Engineer: What is the target, and where is its site?

Analyst: It is an anti-sigma factor antagonist from an Acidobacteriota bacterium, possibly just one domain of it. The site spans the N-terminal strand, a neighbouring strand, and nearby helix and loop residues.

Engineer: The target sequence is: MDIAVRKSKDVTIVDFRGRLAIGVGDSVLPQIIAEILDSGGKKILLNLSEMDYIDSNGLGELVQAFRDSQRRGASLRLLKPQDRVTKTLRLTNLLPMFQVYESEDEAMTAFAAKA

The starting design, a 64-residue minibinder, is: MSRRGILIRFDEYADLDPREAERAFRRFLRRHGVSPEKQRRALRVFRAYLRDRGDPLFFYAALA

Co-folded model of the target and the binder:
């Protein structure tokens, strides 16, 4: 897996590529989110368009990243989860926890409305 | 940092001119055994940083 972090206006965008699973960069996603929060990030968009797999360990890391953001007064939201990832979130009853967008523009508009 | 990976903070290159920064970044990627595919992705993101110096911020690559 690899992760790129960029900004667009006051939104920090996390471009994730590959698998979020046991034995693949364990705890890296929560650590990246913690680094953003420590730098004062309040609006975090996790781009899942290139995440092609998630397991139970990966679900735990995603939930941890969301809850850590919430505790720090930040909003972590999802962009373009692939069908497999969306299905996994739905089947585990985690999908309602997240705000999900189908385009970066849609997400940026939604973040601006709540600023 | 993380197990079996590297985290690269682009602000570590802030004081270098763009050409020197890119050479140093390529050398760093090679030294740490980053795959050719991930090197290409990392360089694309790093060149965007060199143009805009505040976006993007950093890159993580798993090495396994």
């Amino acid at each position: 897996m690899d992760i790129a972090v960029r900004k667009s206006k006051d939104v920090t965008i996390v471009d994730f590529r590959g698998r979020l699973a046991i034995g693949v960069g364990d705890s890296v996603l929560p650590q990246i989110i913690a680094e953003i929060l420590d730098s004062g990030g309040k609006k975090i968009l996790l781009n899942l368009s290139e995440m092609d797999y998630i397991d139970s360990n990966g679900l735990g890391e995603l939930v941890q990243a969301f809850r850590d953001s919430q505790r720090r007064g930040a909003s972590l939201r999802l962009l373009k989860p692939q069908d497999r990832v969306t299905k996994t979130l739905r089947l585990t009853n985690l999908l309602p926890m997240f705000q999900v967008y189908e385009s970066e523009d849609e997400a940026m508009t939604a973040f601006a409305a709540k600023a | 940092m993380s197990r079996r990976g590297i985290l690269i903070r682009f602000d570590e290159y802030a004081d270098l001119d763009p050409r020197e920064a890119e050479r140093a970044f390529r050398r760093f990627l090679r030294r740490h055994g980053v795959s050719p595919e991930k090197q290409r992705r990392a360089l694309r993101v790093f060149r965007a940083y060199l143009r805009d110096r505040g976006d993007p911020l950093f890159f993580y690559a798993a090495l396994a």

How do we judge edits to it?

Analyst: Each mutant is compared with the baseline, the best design so far. All structures and outcomes here are computed predictions, not measurements. The starting design has no reliably predicted placement on the target.

Engineer: What does R41I/F58N do, in the binder's second helix and second strand?

Analyst: It ranks lower than the start. The helix loses a charge and the strand an aromatic ring, but neither design docks convincingly, so contacts cannot explain the drop.

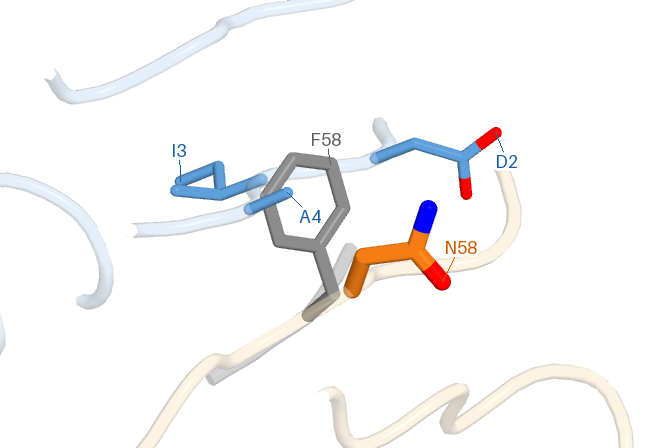
F58N near target D2, I3 and A4, with the old binder laid onto the new pose; the old side chain is gray, the new one orange and target residues blue. Throughout, dashed lines are the polar contacts of just the one model drawn; a bond that most other predictions lack is treated as absent in the text.

Engineer: And R4Q/R9L, in a loop and the first strand?

Analyst: Computed binding goes down. Both edits remove positive charge, but the placement stays uncertain, and neither can be singled out.

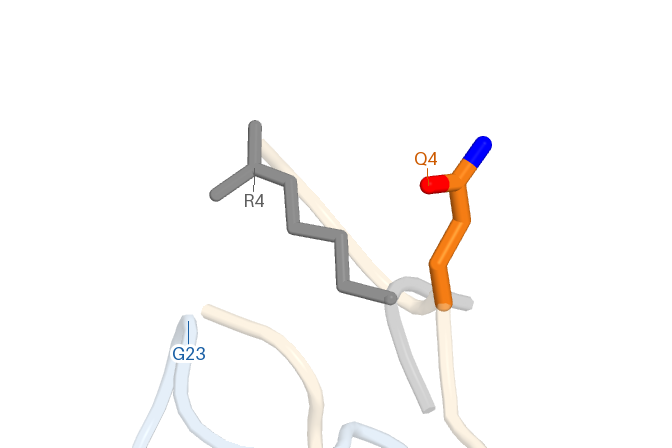
R4Q with target G23.

Engineer: How about R9S/Y60T?

Analyst: The pair is predicted to impair binding. Each strand trades a large side chain for a small polar one, again with no dependable interface to interpret.

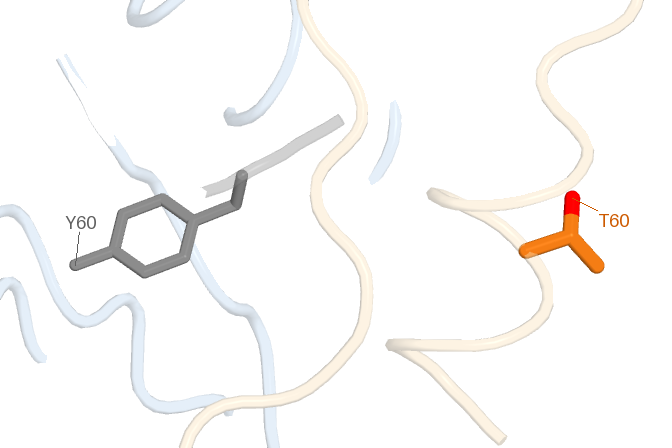
Y60T, with the old binder laid onto the new pose and no target residue close enough to draw.

Engineer: What about Y60K alone?

Analyst: This mutant ranks lower too. Replacing the ring with a flexible, charged chain leaves the docking unresolved, so the start remains the baseline.

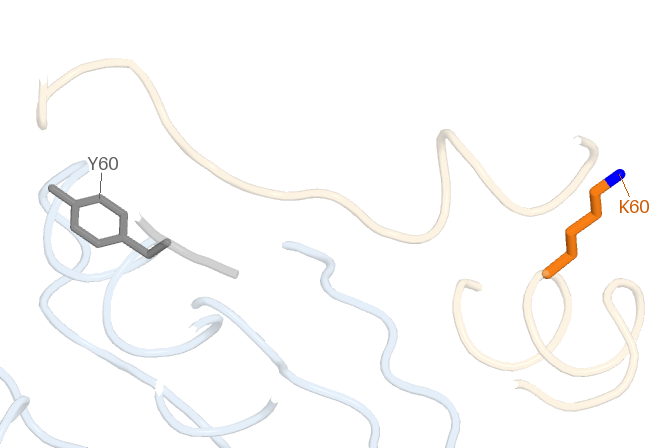
Y60K, with the old binder laid onto the new pose and no target residue near enough to show.

Engineer: What happens with V45Y, in the second helix?

Analyst: Computed binding goes up sharply, and a credible pose appears. Binder Y45 rests against target A4 and D15 and hydrogen-bonds to D15. Tyrosine probably suits this spot because its ring can cover a small alanine while its hydroxyl reaches a carboxylate, something valine cannot do. V45Y enters the baseline.

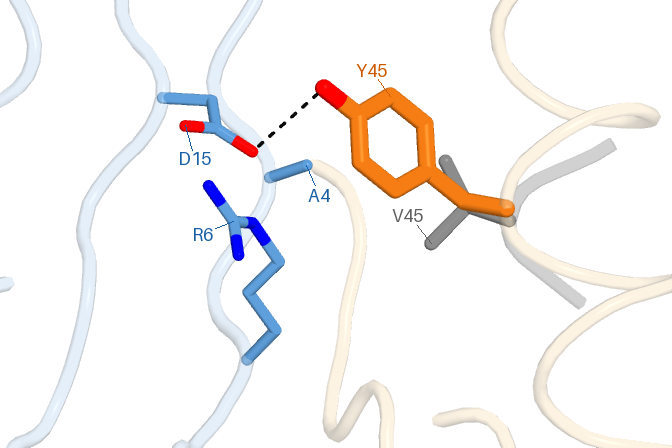
V45Y with target A4, R6 and D15.

Engineer: And K38R, in the same helix?

Analyst: It ranks far lower. Binder K38 only grazes target M1, D2 and R17, whereas R38 brings its positive charge close to R17. Repulsion is a plausible cause, even though the edit preserves the charge.

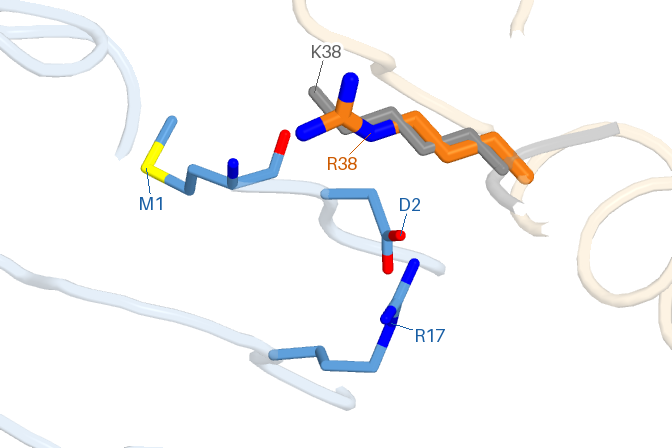
K38R with target M1, D2 and R17.

Engineer: What does L57I do in the second strand?

Analyst: It is predicted to impair binding. Both residues hydrogen-bond backbone to backbone with target V5 and pack against V5 and K7. Those unchanged contacts do not explain the loss, though isoleucine's branch next to the backbone may fit less comfortably.

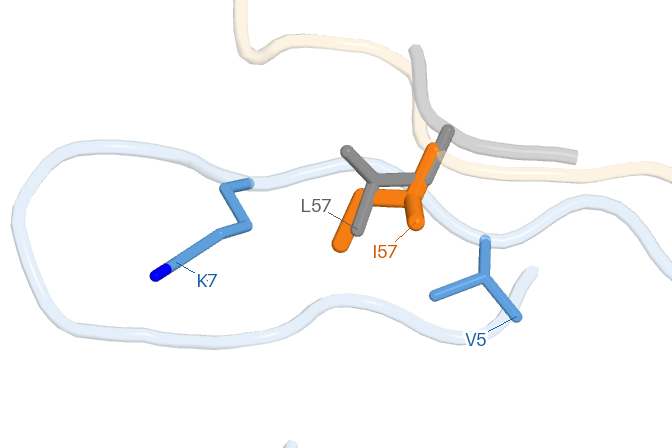
L57I with target V5 and K7.

Engineer: And next door, F58L?

Analyst: That ranks far higher and joins V45Y in the baseline. Binder L58 keeps the backbone hydrogen bond and packing with target V5, but gives up the phenylalanine's contact with I32. A smaller side chain might let the strands settle together better, although the contacts themselves show no reason for the gain.

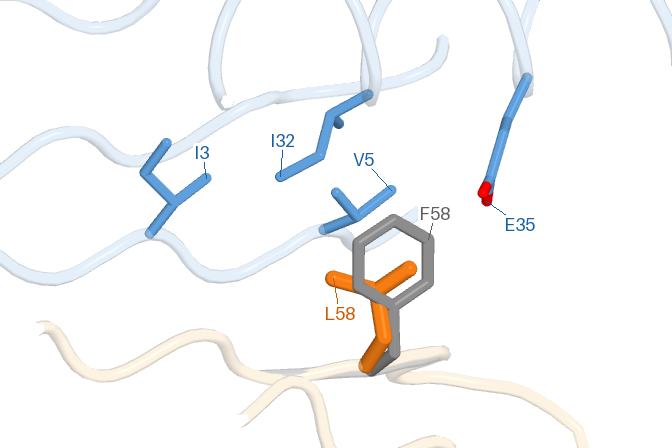
F58L with target I3, V5, I32 and E35.

Engineer: How does L57D fare?

Analyst: Computed binding falls steeply, and the pose becomes unreliable. Binder L57 pairs with target V5 and lies against V5 and K7. Aspartate is short, charged and poorly suited to strands, so it probably undermines both packing and pairing. Having a target lysine nearby does not rescue it.

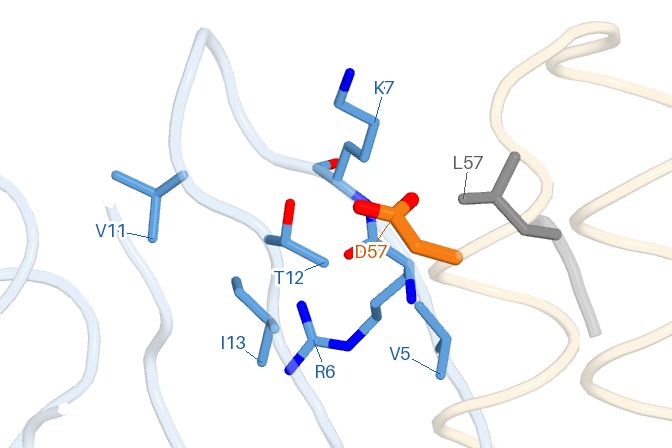
L57D laid onto the earlier design's pose, with target residues including V5, R6 and K7.

Engineer: What about R41W/L43V, both in the second helix?

Analyst: The mutant ranks far lower. Binder R41 forms salt bridges with target D2 and E50 and packs against R17, despite their like charges. W41 spreads over D2, I3, A4 and R17 but cannot make those bridges. Binder K38 gains packing and a salt bridge with D2, while binder F59 loses contact with A4. Position 43 has no lasting target contact either way. The lost bridges may matter, but this pair cannot separate the edits.

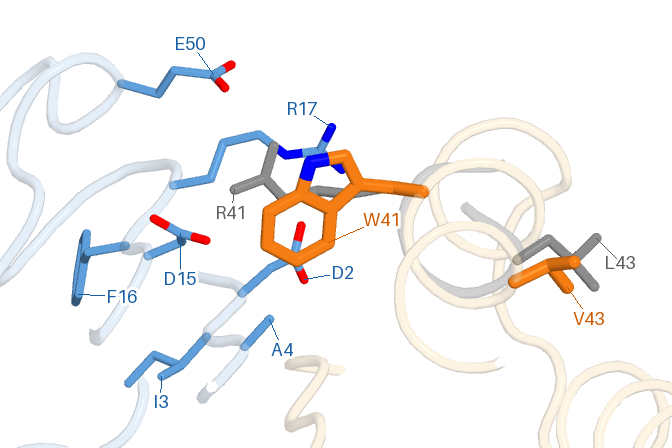
R41W/L43V with target residues including D2, A4, R17 and E50.

Engineer: And F59V, back in the second strand?

Analyst: It is predicted to impair binding severely. Binder F59 packs against target D2 and A4, and with valine the binder no longer has a trustworthy placement. Valine favors strands, so the likelier problem is losing the ring's reach and broad surface.

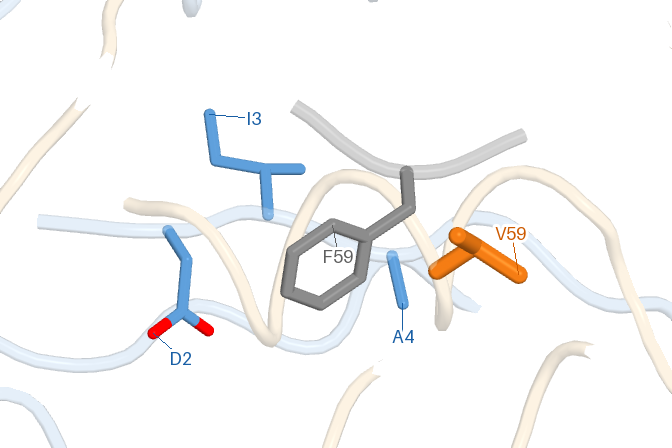
F59V laid onto the earlier design's pose, with target D2, I3 and A4.

Engineer: What comes of A61I, further along that strand?

Analyst: Computed binding goes down by a wide margin. Alanine and isoleucine both just brush target M1 and D2, and binder F59 even adds a contact with target I3. The extra bulk may be awkward, but the contacts leave the drop unexplained.

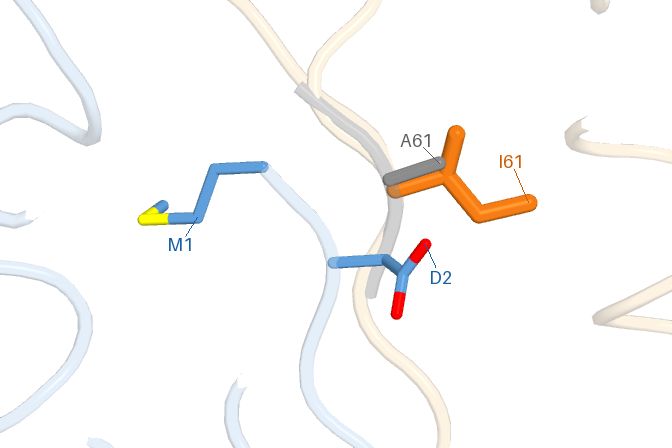
A61I with target M1 and D2.

Engineer: What about D55S/P56V, in the loop leading into that strand?

Analyst: It ranks higher, and both edits are carried forward. Binder D55 packs against target R6 and K7 and hydrogen-bonds to the K7 backbone. S55 instead makes a backbone-to-backbone hydrogen bond with K7, while V56 keeps the proline's packing on R6. Replacing a rigid proline may let the loop extend the strand pairing, but the credit belongs to the pair.

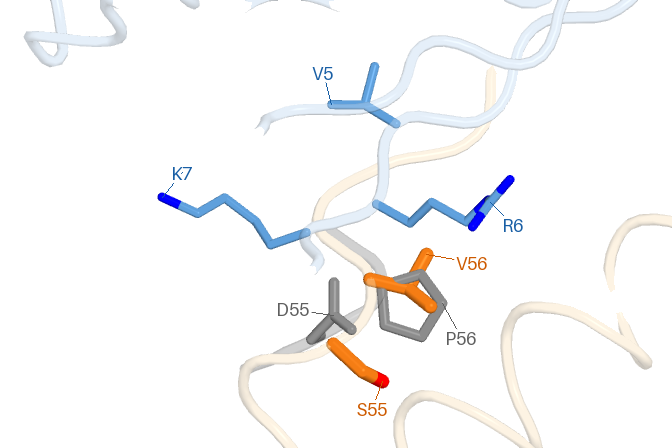
D55S/P56V with target V5, R6 and K7.

Engineer: And R9H/L58I, with an edit in each strand?

Analyst: Computed binding is essentially unchanged, so the baseline stays. Binder R9's salt bridge with target E35 becomes a hydrogen bond from histidine. I58 retains the leucine's backbone bond and packing with target V5. Both positions seem tolerant of these swaps, though opposing effects could be cancelling.

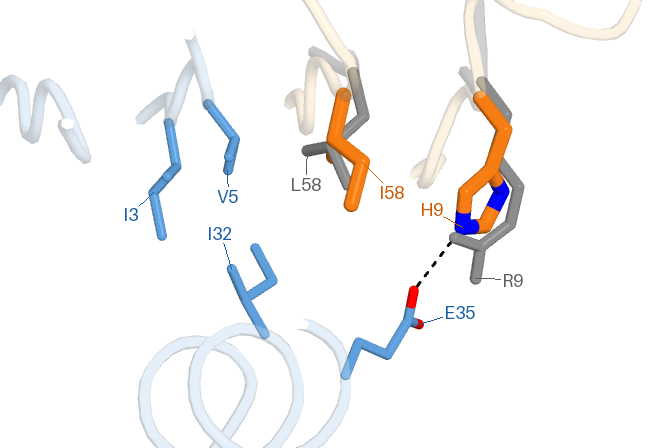
L58I and R9H with target I3, V5, I32 and E35.

Engineer: How does G54Q/F59L do?

Analyst: It ranks far lower and has no convincing pose. Binder G54, in the loop, only skims target K7, while F59 packs on target D2 and A4. Losing the ring would fit the F59V result, but glutamine could also restrict a loop that needs glycine's flexibility.

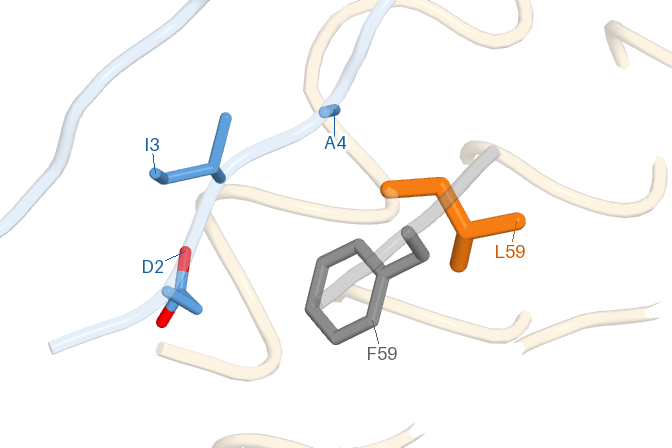
F59L laid onto the earlier design's pose, with target D2, I3 and A4.

Engineer: What does R41W do on its own?

Analyst: It is predicted to impair binding. Tryptophan again trades the salt bridges with target D2 and E50 for packing across D2, I3, A4 and R17. Binder K38 again picks up D2, but binder F59 now loses both D2 and A4. The new contacts apparently cannot make up for the bridges and the lost F59 packing. The drop is milder than with R41W/L43V, though the baselines differ, so the gap cannot be assigned cleanly to L43V.

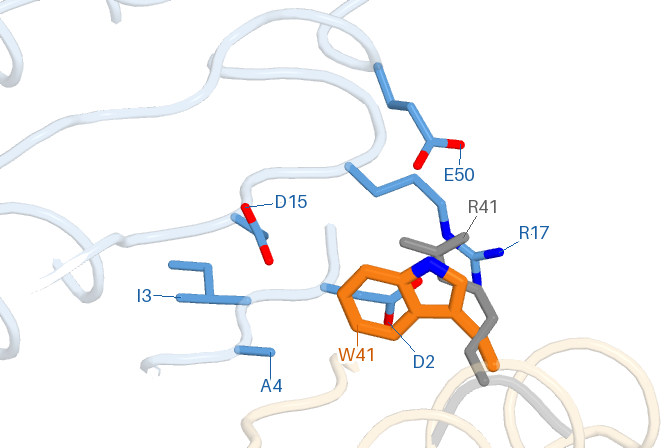
R41W with target residues including D2, A4, R17 and E50.

Engineer: Which design is best overall?

Analyst: The one carrying V45Y/D55S/P56V/F58L. It ranks far higher than the start and has a confidently predicted interface.

Its sequence is: MSRRGILIRFDEYADLDPREAERAFRRFLRRHGVSPEKQRRALRYFRAYLRDRGSVLLFYAALA

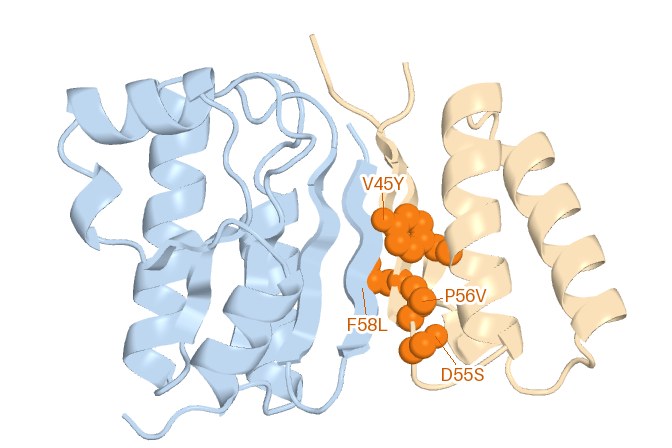
The whole final complex, with the target pale blue, the binder pale orange and the side chains that differ from the start as orange spheres.

Engineer: So what does this target want from a binder?

Analyst: The predictions favor a strand paired along the target's N-terminal strand. Backbone hydrogen bonds join binder S55 to target K7, L57 and L58 to V5, Y60 to I3, and A62 to M1. Along that stretch they favor serine and valine together at 55 and 56, leucine at 57, a medium aliphatic side chain at 58, phenylalanine at 59 and alanine at 61. Binder Y60 also covers target M1 and V28, although its replacements appear only in designs without a reliable pose.

From the helix, they favor tyrosine at 45 against target A4 and D15, and arginine at 41 bridging to target D2 and E50. Binder E37 and R9 add salt bridges with target R17 and E35 respectively, though histidine at 9 seems tolerated alongside L58I.

The predictions argue against arginine at 38, tryptophan at 41, aspartate or isoleucine at 57, a smaller side chain at 59 and extra bulk at 61.